# Nanobody variants against a bacterial DUF3253 domain-containing protein

Target, the DUF3253 domain-containing protein: MSNPRDAILTLLAQRDPGKSICPSEAAKALAPDNWQPEMHRVREAGRALSDEGLIEVTRKGKPVDPHTVKGVIRYRLK

Starting nanobody (VHH), numbered sequentially along the chain: QVQLVESGGGLVQAGGSLRLSCAASGSTSTIYLRGWYRQAPGKQRELVAAIYDTGNGDYADSVKGRFTLSRDNAKNTVYLQMNSLKPEDTAVYYCNVLKRGTYWGQGTQVTVSS

Co-folded model of the target and the binder:
């Protein structure tokens, strides 16, 4: 696993409908022993996937604009 | 709206080979991921191999060097070539597609005898 987009896609493909992942799950898939630096790359990929219409970014269970949101977020299939 | 049909499973002796096929029926738009998962009795489903819309591929460590994923886009089909099969490869193998949702085939049994 070397691509943050691919990490997000693989995790979402395994989740039950309506379930979400957090960005750290994808970061840990990329680098289990050193995942924190990967968080920036993951969030960038999450914004791109949201712009493509595949996923929505959520905060406290509600869809949010990934380009402006602050705080804790999750990803789910739209 | 997408149906996936797996084929090619069966009983094979250790060291043997099988090729699984997963045909997608119907018109398909952008497919973000095509892959194979497997589940042995009493165990969790695990990723075997995936190919992404970027052209990248991933394999589980336990199958690297033995399994090869390929695709035929004209036939909307992906193949899993499984070589040097081991009894621990025994499982139901599921085809999986991600587009605007997650789609799964019905599963095909692979049994590797020692």
């Amino acid at each position: 696993m070397s691509n943050p987009r691919d990490a997000i896609l693989t995790l979402l493909a395994q989740r039950d409908p309506g379930k979400s992942i957090c960005p750290s799950e994808a970061a840990k898939a990329l680098a289990p022993d050193n995942w924190q630096p990967e968080m920036h790359r993951v969030r960038e990929a999450g914004r791109a996937l949201s712009d493509e219409g595949l996923i929505e970014v959520t905060r406290k269970g509600k869809p949010v604009d990934p380009h402006t949101v602050k705080g804790v977020i999750r990803y789910r299939l739209k | 709206q997408v149906q996936l049909v797996e084929s090619g499973g069966g009983l094979v002796q250790a060291g043997g080979s099988l090729r699984l096929s997963c045909a997608a029926s119907g018109s398909t738009s952008t497919i973000y991921l095509r892959g194979w998962y497997r589940q042995a009795p009493g165990k969790q489903r695990e990723l075997v191999a995936a190919i992404y819309d970027t052209g990248n591929g991933d394999y589980a460590d336990s199958v690297k060097g033995r399994f090869t994923l390929s695709r035929d886009n004209a036939k909307n089909t992906v193949y899993l070539q499984m070589n040097s099969l081991k009894p621990e490869d025994t499982a139901v193998y599921y085809c999986n597609v991600l587009k605007r949702g997650t789609y799964w085939g019905q599963g095909t049994q692979v049994t590797v005898s020692s």

All structures and binding outcomes here were predicted by computation, and none was measured.

1. Y52K+D53Q, both in CDR2, was predicted to impair binding severely relative to the starting design. Binder Y52 had rested against target D6 and hydrogen-bonded to target T10, while binder D53, though close to the like charge of D6, had formed a salt bridge with target R5. The variant could not be placed reliably on the target. Losing the ring, the salt bridge or both may have been responsible, and the starting sequence remained the working design.

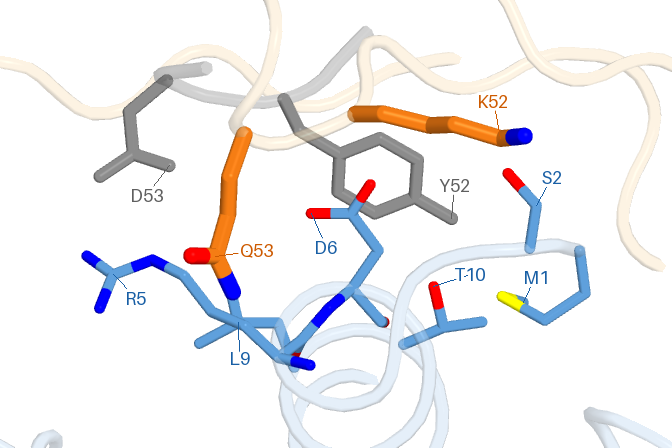
Y52K+D53Q is laid onto the earlier design's pose, with old side chains in gray, new ones in orange and target residues, including R5, D6 and T10, in blue. Throughout, dashed lines are the polar contacts of just the one model drawn; the text follows the consensus of the predictions, so the two can differ.

2. N56R+T102F was strongly disfavored by the calculation. In CDR2, N56 had hydrogen-bonded to target D6, and in CDR3, T102 had touched target A13. Both replacements were much bulkier, but no dependable complex emerged to show whether either caused crowding.

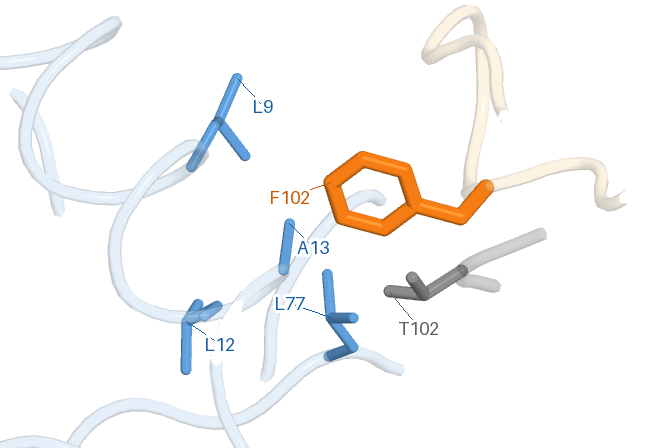
T102F is shown with target L9, L12, A13 and L77.

3. T30N+T102S was superior by the score and became the working design. Position 30, in CDR1, had no stable target contact before or after. Binder S102 still touched target A13 and added a hydrogen bond to its backbone, perhaps because shedding the methyl group let the hydroxyl reorient. Elsewhere, framework Y37 gained a hydrogen bond to the backbone of target T10, binder Y52 exchanged its bond to T10 for packing, and binder N56 lost its bond to target D6. Neither substitution was tested alone.

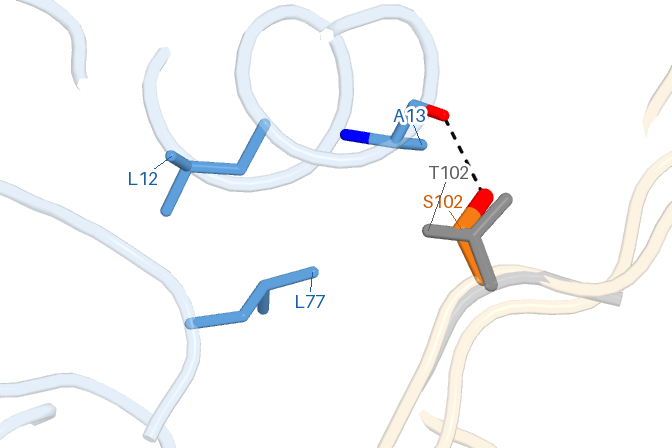
T102S is shown beside target L12, A13 and L77.

4. With L33F, in CDR1, predicted affinity fell sharply. The leucine had nestled against L9 and T10 on a target helix, and the variant yielded no trustworthy binding geometry. Since phenylalanine is also hydrophobic, its larger, flatter shape was the likely problem.

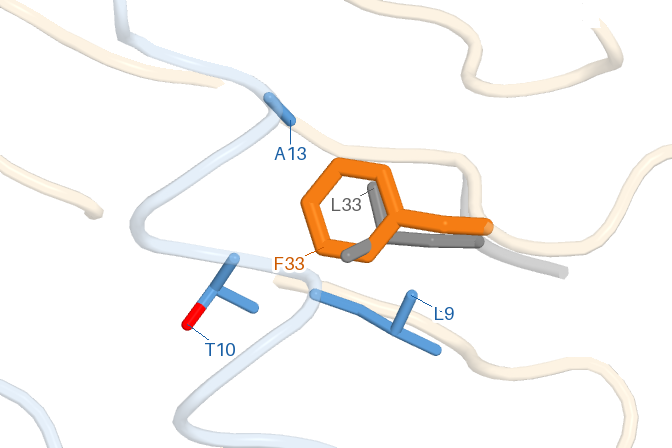
L33F appears with target L9, T10 and A13.

5. S102W was predicted to be highly deleterious. It removed the hydroxyl that had bonded to the backbone of target A13, and the nanobody's placement became uncertain. The large indole plausibly could not fit where serine had approached the helix so closely.

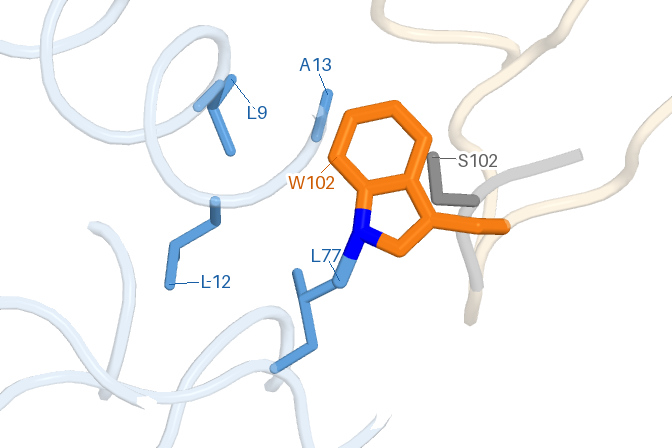
S102W is drawn with target L9, L12, A13 and L77.

6. L33T+Y52K was far inferior by the score. Binder L33 had covered target L9 and T10, and binder Y52 had lain against target D6 and T10. No reliable complex was obtained, but a small polar residue and a flexible charged one probably made a poor replacement for this largely nonpolar surface.

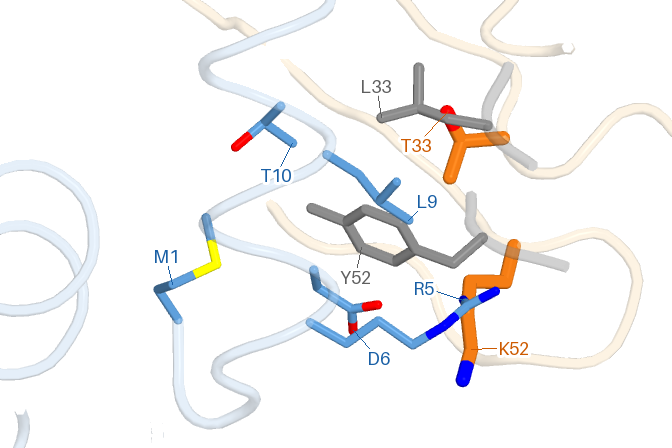
L33T+Y52K is laid onto the earlier design's pose, near target D6, L9 and T10.

7. L98I, in CDR3, was predicted to impair binding greatly. The leucine had engaged a hydrophobic patch formed by target L9, A13 and L77, whereas the isoleucine variant found no convincing position. The two residues are isomers, so the result suggested that branching nearer the backbone was enough to spoil the fit.

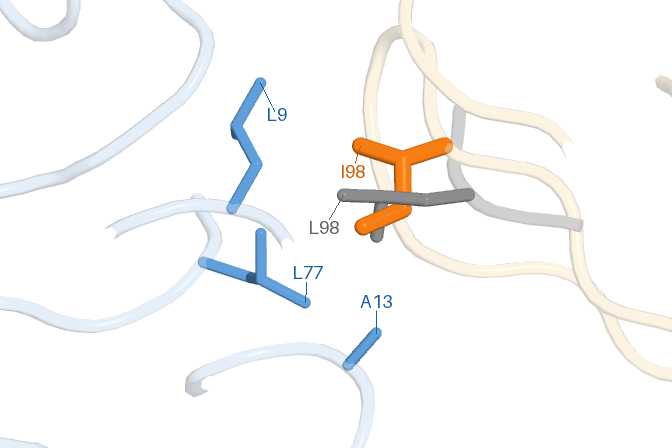
L98I is shown with target L9, A13 and L77.

8. With G57I, in CDR2, predicted affinity rose sharply, and the substitution was carried forward. Neither residue made a lasting contact with the target. The adjacent binder N56 recovered its hydrogen bond to target D6, while binder Y32 lost contact with target R5. Replacing a flexible glycine may have steadied the loop, although the contacts alone did not explain so large a gain.

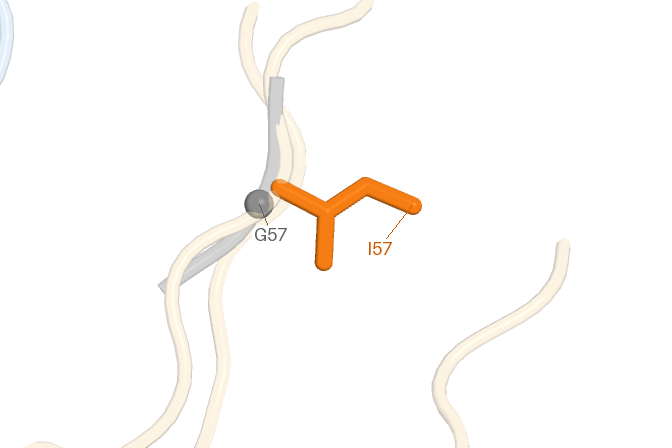
G57I is shown with no target residue close enough to be drawn.

9. D58K+S102I was heavily disfavored by the calculation. In CDR2, K58 kept the contact with target M1 and removed a negative charge near target D6, ordinarily a helpful change. Binder I102 touched target A13 and L77 but had no hydroxyl for the backbone hydrogen bond. Binder L33 and Y52 both lost their packing against target T10. New contacts, including a hydrogen bond from binder Y32 to target E52, apparently did not compensate.

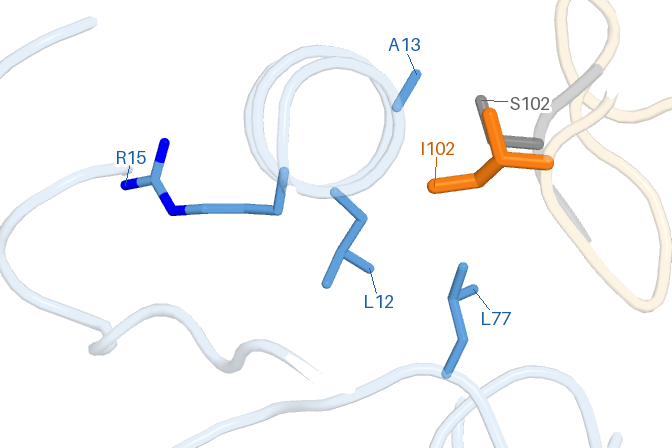
S102I appears with target L12, A13, R15 and L77.

10. L33V+Y52N was predicted to be strongly deleterious. Both substitutions shortened side chains that together had covered target D6, L9 and T10. The smaller residues may have failed to reach the helix, though the modelled complex was too uncertain to confirm this.

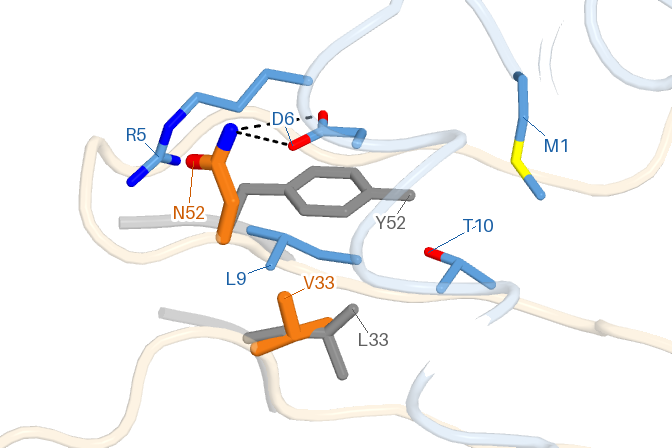
L33V+Y52N is drawn near target D6, L9 and T10.

11. For L98F+S102L, predicted affinity fell steeply. Binder F98 retained target L9 and L77 but exchanged A13 for L54. Binder L102 touched target A13 and L77 without the serine's hydrogen bond. Further away, the link from binder N56 to target D6 disappeared, as did that from binder Y32 to target L9, suggesting that a bulkier CDR3 had shifted the whole interface.

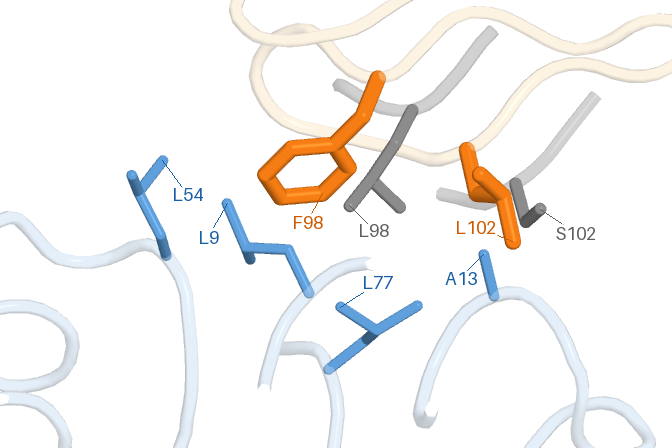
L98F+S102L is shown with target L9, A13, L54 and L77.

12. Y52F+G101R was predicted to improve binding, and both substitutions entered the working design. Binder F52 kept the tyrosine's contacts with target D6 and T10 and also reached L9. The tyrosine had no longer been hydrogen-bonding to T10, so a wholly nonpolar ring may have suited this site better. In CDR3, G101 had made no stable contact, and R101 only grazed target L77. The two contributions could not be separated.

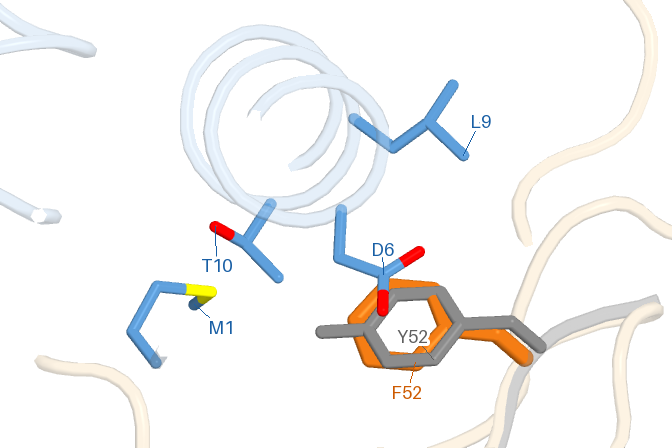
Y52F appears with target M1, D6, L9 and T10.

13. F52M+D58G was inferior by the score. Binder M52 touched target M1, D6 and L9 but gave up T10. In the working design, D58 had lain against target M1 and hydrogen-bonded to its backbone, whereas glycine scarcely reached that residue. Either loss could have accounted for the decline.

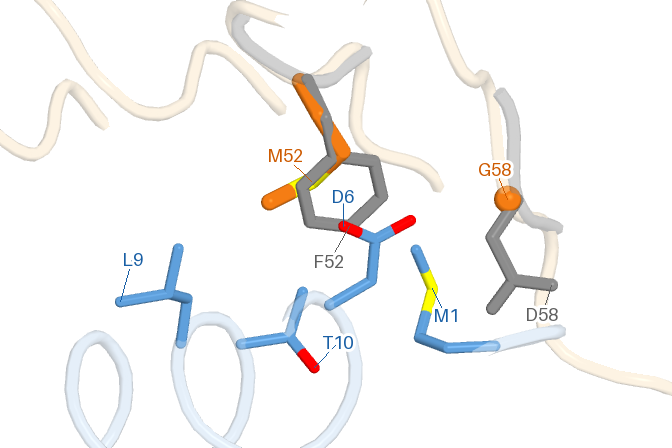
F52M+D58G is drawn with target M1, D6, L9 and T10.

14. Y32R+K99L was disfavored by the calculation. In CDR1, Y32 had leaned on target L9 and L54. Arginine kept only L54 and brought a positive charge near target R5, a probable source of repulsion. In CDR3, K99 had merely brushed target L54, and L99 made no persistent contact. The contacts pointed toward position 32, but no variant isolated it.

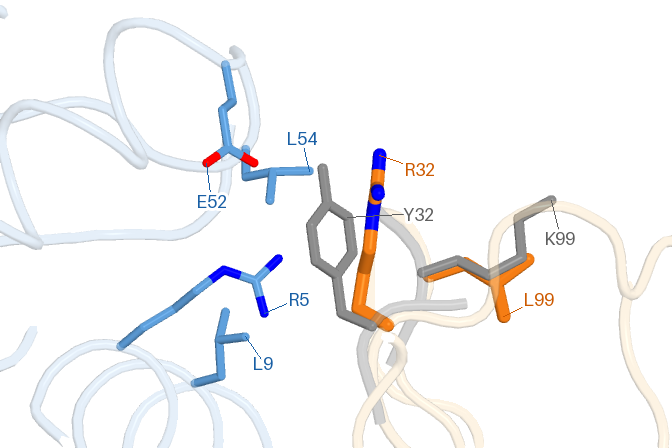
Y32R+K99L is shown with target R5, L9, E52 and L54.

15. D53K+S102F was predicted to impair binding severely. Reversing the charge at binder position 53 abolished the salt bridge to target R5 and left the lysine without a stable partner. Binder F102 touched target A13 and L77 but lacked the backbone hydrogen bond. Binder Y32 and F52 also lost target L9, and binder L33 lost target T10.

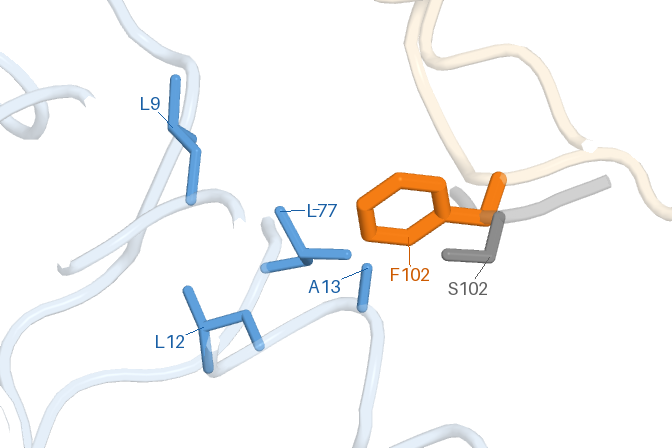
S102F is drawn with target L9, L12, A13 and L77.

16. T54D+S102H was far inferior by the score. Binder T54, in CDR2, had lain just within reach of target R5, so an aspartate there might have been expected to help. Histidine, however, put a ring where serine had bonded to the backbone of target A13. With no credible arrangement for the complex, the cause remained unresolved.

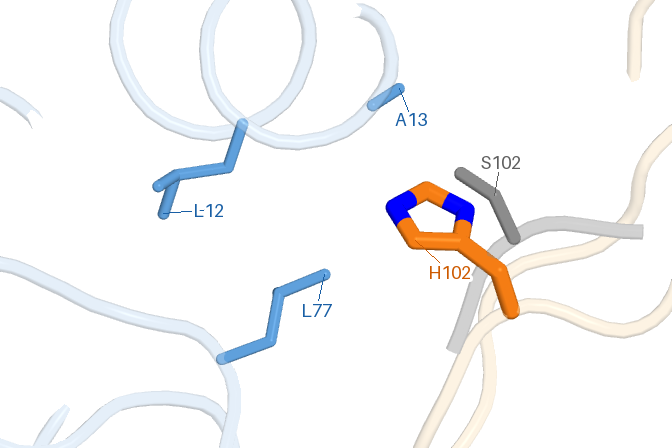
S102H appears beside target L12, A13 and L77.

17. With S102F alone, predicted affinity fell sharply. As in variant 15, the ring reached target L77, the hydrogen bond to target A13 vanished, and the same contacts with target L9 and T10 were lost. This substitution was therefore sufficient for a large predicted loss, and variant 15 could not establish the separate cost of D53K.

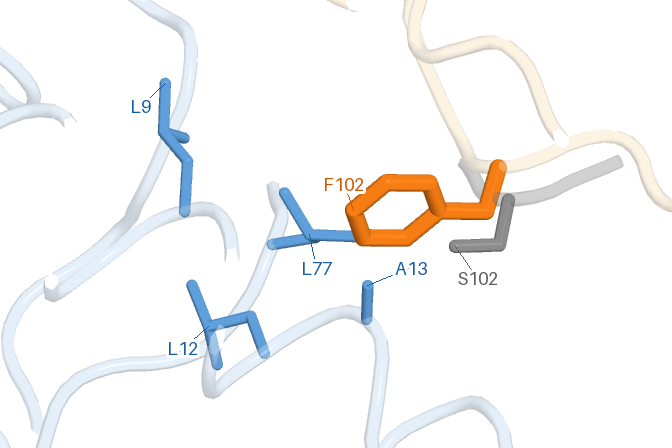
S102F is shown with target L9, L12, A13 and L77.

18. L33W was predicted to be highly deleterious. Once tryptophan replaced the leucine lying against target L9 and T10, the nanobody had no well-defined placement. Together with L33F, this suggested that the site had little room for an aromatic ring.

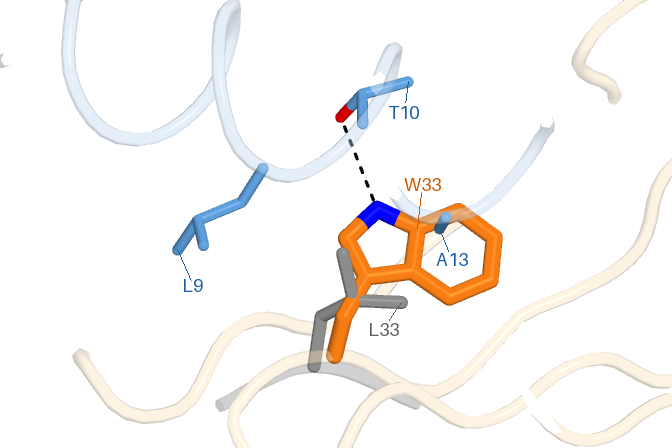
L33W is drawn beside target L9, T10 and A13.

19. A50T+S102Y was strongly disfavored by the calculation. In CDR2, A50 had made marginal contact with target T10, which threonine did not sustain. Binder Y102 touched target L12, A13 and L77 and still hydrogen-bonded to the A13 backbone, yet binder L33, Y37 and L47 all lost contacts with target T10. Keeping the bond to A13 was thus not enough, possibly because added bulk displaced the helix.

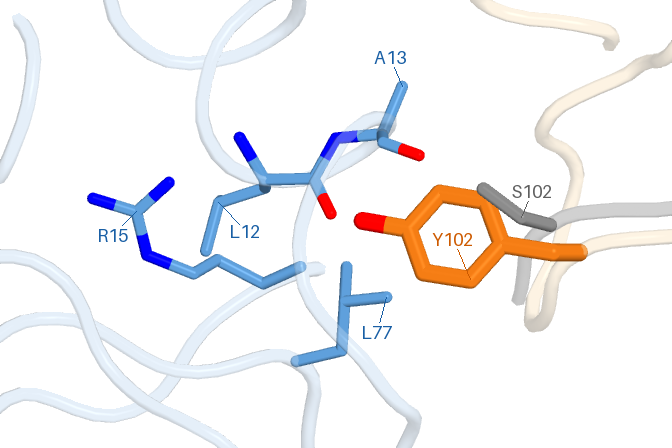
S102Y appears with target L12, A13, R15 and L77.

The best design overall was variant 12, which carried T30N+Y52F+G57I+G101R+T102S. It was far superior to the starting design by the score, and its interface was predicted with confidence.

Final sequence: QVQLVESGGGLVQAGGSLRLSCAASGSTSNIYLRGWYRQAPGKQRELVAAIFDTGNIDYADSVKGRFTLSRDNAKNTVYLQMNSLKPEDTAVYYCNVLKRRSYWGQGTQVTVSS

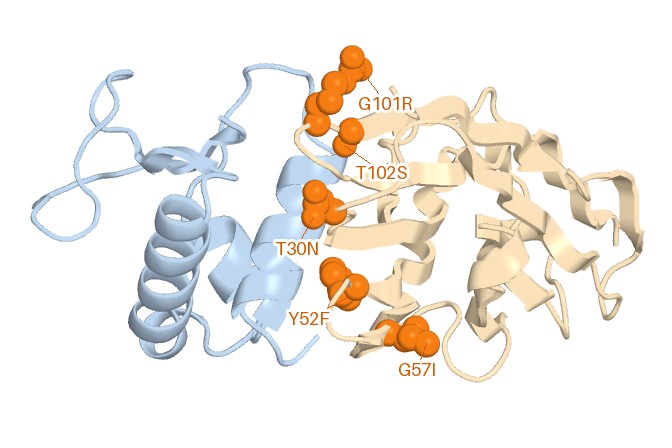
The final complex is shown with the target in pale blue, the binder in pale orange and side chains that differ from the start as orange spheres.

Against this target, the predictions favored a close hydrophobic fit along the helix running through R5 to Q14. On the binder, that meant leucine at 33 against target L9 and T10, and leucine at 98 against target L9, A13 and L77. The best design also had aromatic rings at binder positions 32 and 52, although these were only varied alongside other substitutions.

Polar contacts surrounded this core. Binder D53 paired with target R5, binder N56 with target D6, binder D58 with the backbone of target M1, and framework Y37 with the backbone of target T10. At binder position 102, the predictions favored a small serine bonded to the backbone of target A13. They also strongly preferred isoleucine to glycine at binder position 57, despite its lack of direct contact.

The predictions argued against aromatic rings at binder position 33, isoleucine at 98 and bulky residues at 102. Less certainly, since the evidence came from paired substitutions, they disfavored shortening 33 or 52 and placing positive charge at 32, 52 or 53. Extra contacts at position 102 repeatedly came with losses at target L9 or T10, and the calculation preferred designs that kept those central residues covered.